# Reading a nanobody interface, edit by edit

A tryptophan in a loop of the target gives this site its largest aromatic side chain, with histidines, phenylalanines and arginines nearby. The target is an AraC-type arabinose-binding/dimerisation domain-containing protein from a Sphingobacteriaceae bacterium, and the binder is a 117-residue nanobody. All structures and outcomes here are computed, and none has been checked by experiment.

Target sequence: MNRVFMKTHLLGMPFSAVIHRFKDIEQGDAHDHPFAFTSTILHGGYIEQIFSITEEGHWHTETVHRKPGDTFRVEATCIHKIIGLPNGECYTIILPEVKVREPHFWRFNEQGISCRVWSKRIFKPYQPAVSPANQQVR

Starting nanobody: DVQLVESGGGVVQPGGSLRLSCVASGYTVDSVDSGWYRQAPGKEREKVAHINIYGNTKYADSAKGRFTISRDESKNTVYLQMNSLRPEDTAAYYCRADAGMEFESYWGQGTLVTVSS

Predicted starting complex, target first:
């Protein structure tokens, strides 16, 4: 694992940036994040698999190629896994936002969706929450 | 709250043994990768031992054959058994938990090991 934390200032205000070096594809299960962040690909690029869950509890995936110069924001709830390094390594610079949740690991298969909070070993079945548009009382 | 508390350091003669403990709270030790790092005065922190969530271990060359990382889920504790200690093993030893995600790792405050005659 290759991380370099940088703290600096923008317009006199402090902010944090993180440089990631990816040398290997990710092993194990897909994951989400504790915060949203903006990522810029500095060198190499990577291929990721992004997972989406419908309100009905179905799931699908897409493969995205991130190339040097790409800048994009990742939601804290984005579920992904890095599955390829076309140039053998990738450097990114990450601008994290404030932490808003505990991250989870996810599994997707024909029997359904399961996840575990990072701090526990056991996967539990996942059921999508009731849509906020269907709630009558707060 | 995540907390890691190391213990078991002390003063020992060359050739001696020590067992370090890292008691974790806020997560179960089998849900993350764990490692032991050390830092001697004036040197950079270096990884000594690693155990992943599946129990597979890896060691720095300087530790192979002498140190053993293990964990006990019932006590939520990670251990470093250090045998055949040498003066160059003198350092502060730190436990680390790594969730395997881009932004989550945690450190203990360290325990001091001194190997001298």

Numbering runs sequentially along each chain rather than following an antibody scheme. Each candidate is built on the running best, initially the starting nanobody, and compared with it.

## 1. Ala99→Asp and Phe103→Leu

In the binder's CDR3, Ala99 rests on target Trp118 and Phe103 on target Phe35. What do these edits do?

The candidate is expected to be a weaker binder. Asp99 still meets Trp118, while Leu103 trades Phe35 for target His33 and a backbone hydrogen bond to target Arg3. A charge against the tryptophan or the lost aromatic pairing could be responsible.

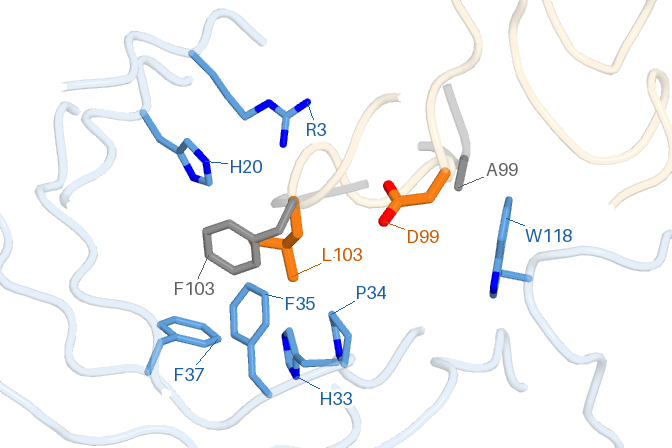
Phe103→Leu and Ala99→Asp near target Phe35, His33 and Trp118, with old side chains gray, new ones orange and target residues blue. Here and below, any dashes link polar atoms that lie close in one sampled model; the description keeps to bonds found in a majority of the models.

## 2. Tyr27→Asn and Tyr106→Gly

Tyr27 in CDR1 lies against target Trp118 and Ser119, and Tyr106 in CDR3 grazes Trp118. What follows from replacing both?

The predicted effect is strongly negative. No reliable pose emerges, perhaps because the tryptophan loses aromatic neighbors from both loops at once.

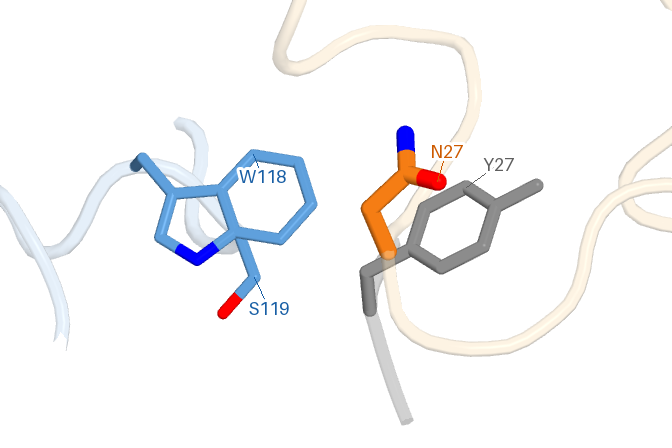
Tyr27→Asn beside target Trp118 and Ser119.

## 3. Tyr54→Asn and Glu104→Leu

Tyr54 in CDR2 brushes target Arg121, while Glu104 in CDR3 has no consistent partner. How does this candidate compare?

It is predicted to bind more tightly and becomes the running best, carrying both edits forward. Asn54 hydrogen-bonds to Arg121, and Leu104 settles against target Pro103 and Trp118, whose rings plausibly suit a nonpolar side chain. An unfavorable approach of binder Arg96 to target Arg3 also disappears.

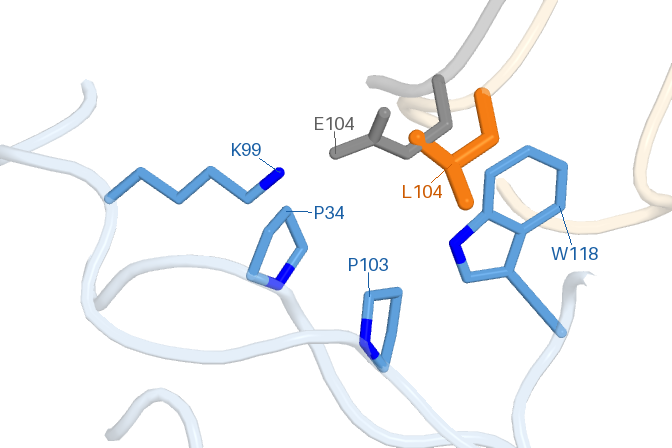
Glu104→Leu with target Pro34, Pro103 and Trp118.

## 4. Gly100→Pro and Phe103→Leu

Gly100 in CDR3 skims target Phe105. Binder Phe103 now sits among target His20, Pro34, Phe35, Phe37 and Ile94. What is the effect of editing both?

The edits are predicted to destabilize the complex. Pro100 gains packing on target His31, Pro103, Phe105 and Trp118, but Leu103 loses Pro34 and binder Leu104 loses its partners. Proline may distort the loop, or leucine may underfill the hydrophobic patch.

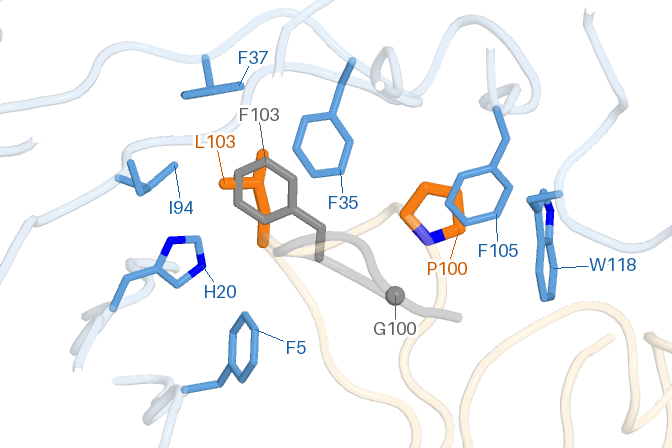
Phe103→Leu and Gly100→Pro with target His20, Phe35, Phe37, Phe105 and Trp118.

## 5. Ile53→Leu and Asn54→Thr

Both CDR2 residues engage target Arg121, Ile53 through packing and Asn54 through a hydrogen bond. How do their replacements fare?

Predicted binding is about the same, so the running best stays. Leu53 only grazes target Arg116, and Thr54 finds no lasting partner. The contacts with Arg121 from this loop therefore seem dispensable.

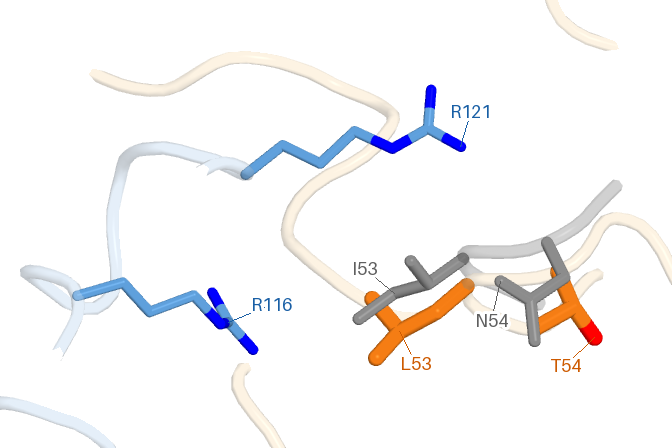
Ile53→Leu and Asn54→Thr near target Arg116 and Arg121.

## 6. Tyr27→Leu and Ser31→Gly

Tyr27 leans on target Trp118 and Ser119. Ser31, also in CDR1, hydrogen-bonds to the backbone of both, touches target Lys120, and bonds through its own backbone to target Arg116. What happens here?

A much weaker binder is expected. The model cannot place it confidently, possibly because ring packing and the serine hydroxyl vanish together.

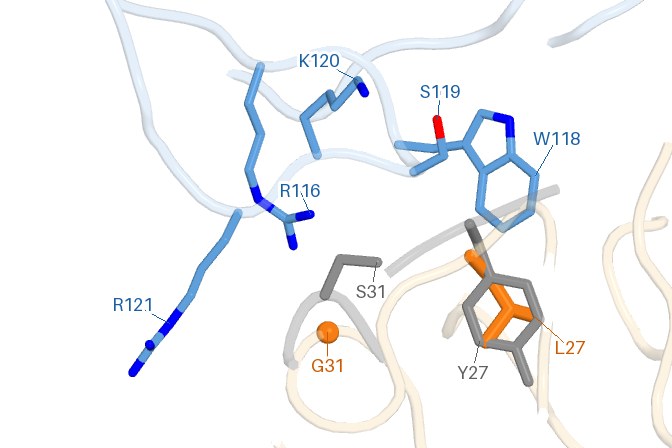
Ser31→Gly and Tyr27→Leu beside target Arg116, Trp118, Ser119 and Lys120.

## 7. Gly100→Ala and Leu104→Arg

Gly100 lightly touches target Phe105, and Leu104 covers target Pro103 and Trp118. What do a methyl group and a positive charge bring?

The predicted effect is roughly neutral, and neither edit is kept. The pose shifts: Ala100 meets target Arg3, and Arg104 just reaches target Phe5. New hydrogen bonds from binder Thr28 to target Arg116 and Trp118 may offset the lost packing.

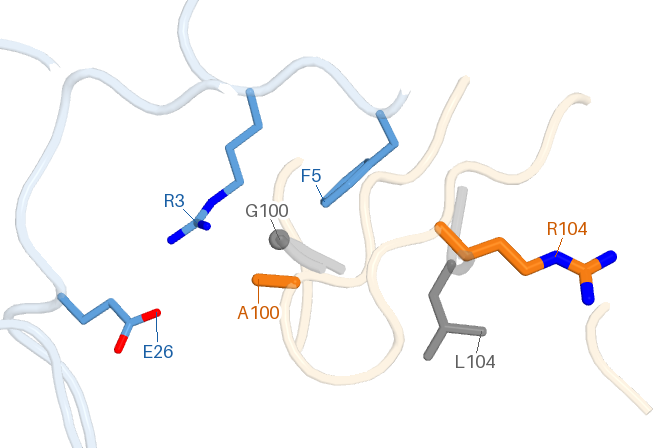
Gly100→Ala and Leu104→Arg near target Arg3 and Phe5, with the old binder laid onto the new pose.

## 8. Ile53→Met and Gly100→Phe

Ile53 rests on target Arg121, and Gly100 hardly meets target Phe105. Where do these edits lead?

The candidate is predicted to bind far more weakly. Met53 merely brushes target Arg116. Phe100 spreads over target His31 through Pro34, Pro103 and Phe105, while binder Met101 loses the last two. The new ring probably displaces a useful neighbor.

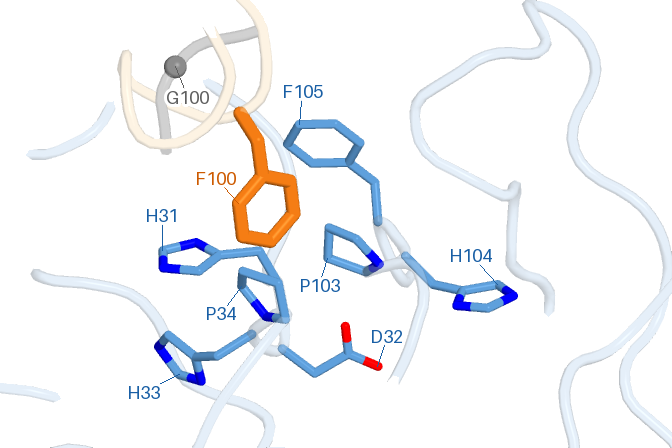
Gly100→Phe with target His31, Pro34, Pro103 and Phe105, the old binder laid onto the new pose.

## 9. Ser31→Thr and Tyr106→Gly

Ser31 bonds to the backbone of target Trp118 and Ser119, and Tyr106 now packs against Trp118. How does this pair perform?

It is predicted to destabilize the complex severely, and no dependable pose results. Threonine keeps a hydroxyl, but its methyl may crowd the target loop. Removing the tyrosine ring could equally be the cause.

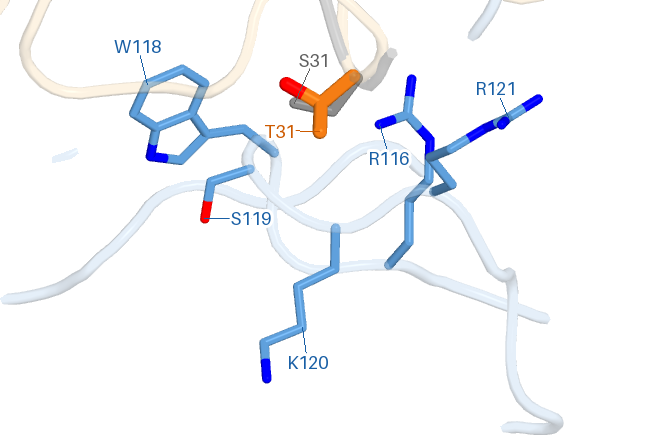
Ser31→Thr beside target Arg116, Trp118, Ser119 and Lys120.

## 10. Ala99→Ser and Tyr106→Val

Both binder residues contact target Trp118. What comes of serine and valine in their places?

Weaker binding is predicted. Ser99 only skims target Phe105, and Val106 makes no steady contact. The likely cost is thinner nonpolar cover for the tryptophan.

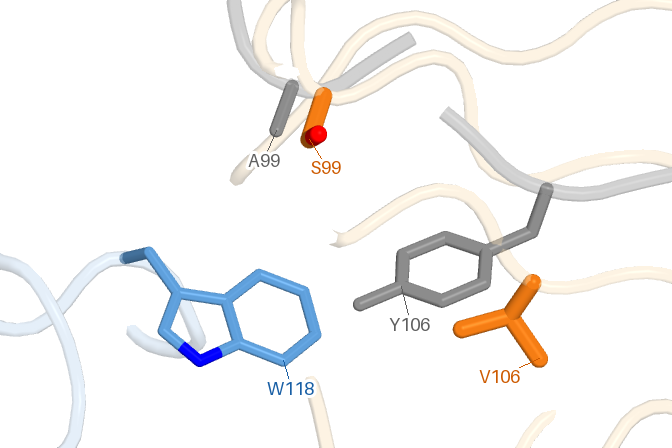
Ala99→Ser and Tyr106→Val around target Trp118.

## 11. Tyr27→Leu and Asp30→Glu

In CDR1, Tyr27 meets target Trp118 and Ser119, and Asp30 meets target Arg121. What does this combination do?

The candidate is expected to be a far weaker binder. Both new residues keep those partners, yet binder Ser31 and Val32 lose contacts with Trp118, and binder Arg71 approaches the like-charged Arg121. Either edit may disturb how CDR1 sits.

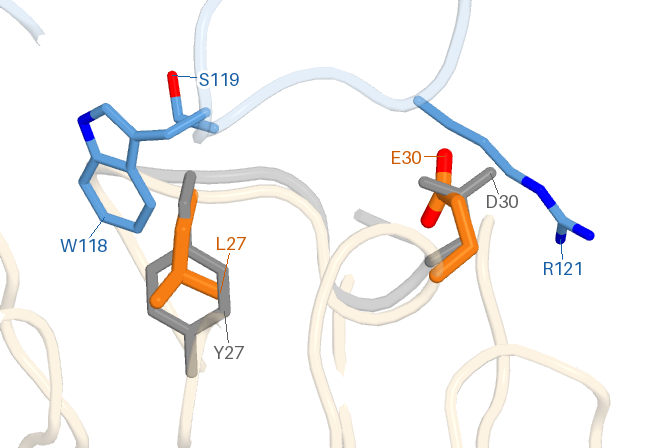
Tyr27→Leu and Asp30→Glu with target Trp118, Ser119 and Arg121.

## 12. Gly100→Phe and Leu104→Ile

Gly100 grazes target Phe105, while Leu104 lies on target Pro103 and Trp118. How does the complex respond?

The predicted effect is negative. Ile104 keeps both partners, but the pose shifts and Phe100 again takes target Pro103 and Phe105 from binder Met101. Binder Ser31 also loses its bond to Trp118. The repeated pattern suggests that position 100 has little room.

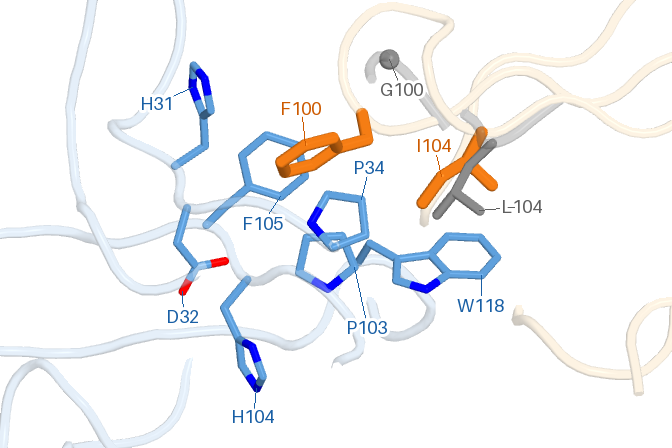
Gly100→Phe and Leu104→Ile with target Pro103, Phe105 and Trp118, the old binder laid onto the new pose.

## 13. Tyr27→Met and Ser31→Asp

Tyr27 packs on target Trp118 and Ser119, and Ser31 bonds to their backbone. What do methionine and aspartate make of these positions?

The candidate is predicted to bind much more weakly. Its placement is uncertain, so any reason is tentative: methionine lacks a flat ring, and aspartate cannot donate a hydrogen bond as serine can.

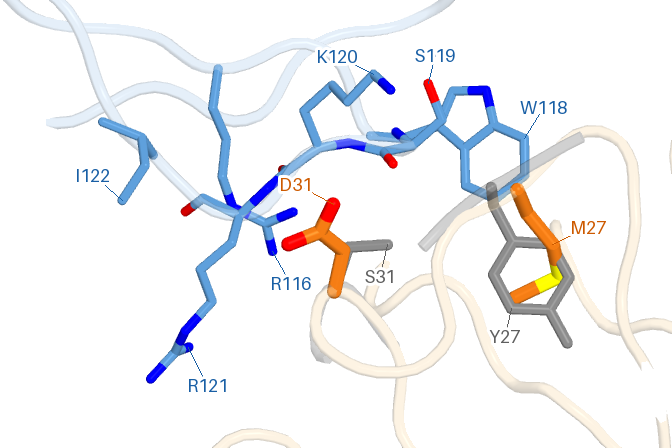
Ser31→Asp and Tyr27→Met near target Trp118, Ser119 and Lys120, with the variant laid onto the earlier design's pose.

## 14. Glu102→Gly and Leu104→Met

In CDR3, Glu102 now lies against target Phe5 and His20, and Leu104 against target Pro103 and Trp118. What is the result?

The edits are predicted to stabilize the complex, and both enter the new running best. The backbone of Gly102 hydrogen-bonds to His20, while Met104 keeps leucine's partners and adds target Pro34. Glycine may let the loop approach closely, and methionine offers extra reach, though their contributions cannot be separated.

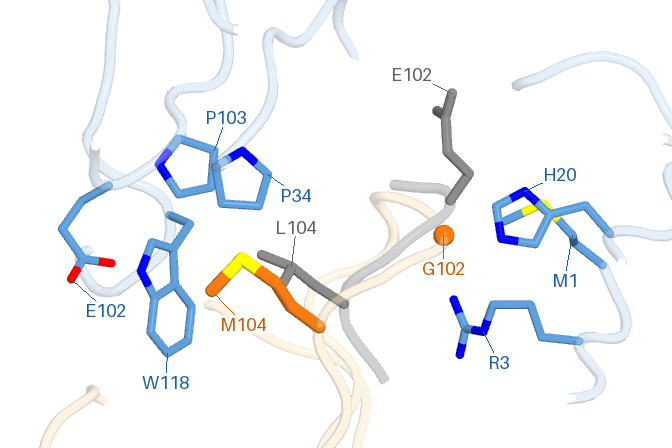
Glu102→Gly and Leu104→Met with target His20, Pro34, Pro103 and Trp118.

## 15. Ile53→Phe and Met104→Ser

Ile53 contacts target Arg121, and Met104 spans target Pro34, Pro103 and Trp118. How does this candidate fare?

Its predicted effect is sharply negative. Phe53 scarcely meets Arg121, Ser104 only brushes target Arg3, and binder Phe103 loses target Ile94. Serine is probably too short and polar to bridge the rings, although the bulkier residue at 53 may contribute.

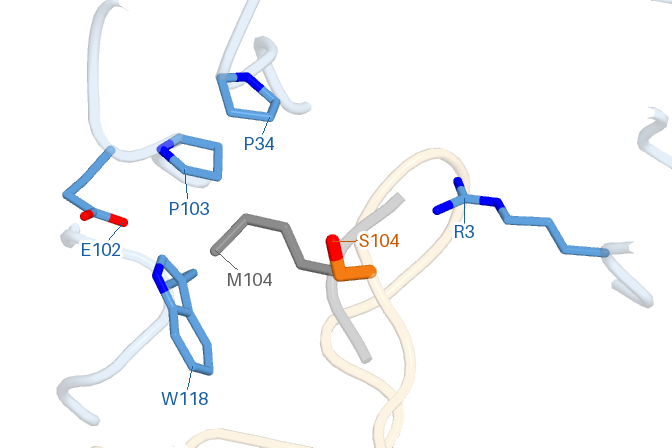
Met104→Ser near target Arg3, Pro34, Pro103 and Trp118.

## What this target wants

The overall best is candidate 14, carrying Tyr54→Asn, Glu102→Gly and Glu104→Met. It is predicted to bind more tightly than the start, with moderate confidence in the modelled interface.

Final nanobody: DVQLVESGGGVVQPGGSLRLSCVASGYTVDSVDSGWYRQAPGKEREKVAHININGNTKYADSAKGRFTISRDESKNTVYLQMNSLRPEDTAAYYCRADAGMGFMSYWGQGTLVTVSS

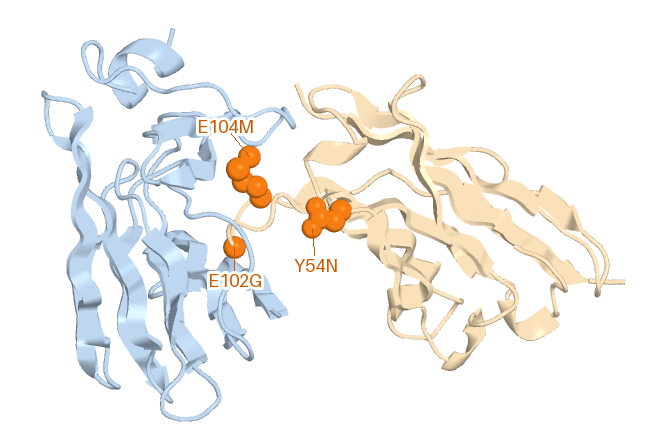
The final complex, with the target pale blue, the binder pale orange and side chains that differ from the start as orange spheres.

Because every candidate pairs its edits, preferences at single positions are inferences. The predictions favor surrounding target Trp118 with aromatic and nonpolar side chains: binder Tyr27, Val32, Ala99, Met104 and Tyr106. They also favor a small hydroxyl at binder position 31, with Ser31 and the Thr28 backbone hydrogen-bonding to the same target loop.

In CDR3, they favor a small residue at 100, leaving Met101 on target Pro103 and Phe105, then glycine at 102 and phenylalanine at 103 for the patch around target Phe35, Phe37 and Ile94. Position 104 does best with a long, nonpolar side chain, although arginine is tolerated in a shifted pose. The CDR2 contacts with target Arg121 appear less important.

The predictions argue against replacing Tyr27, Ser31 or Tyr106, putting polar residues at 99, and placing proline or phenylalanine at 100, where new contacts come at the expense of existing ones.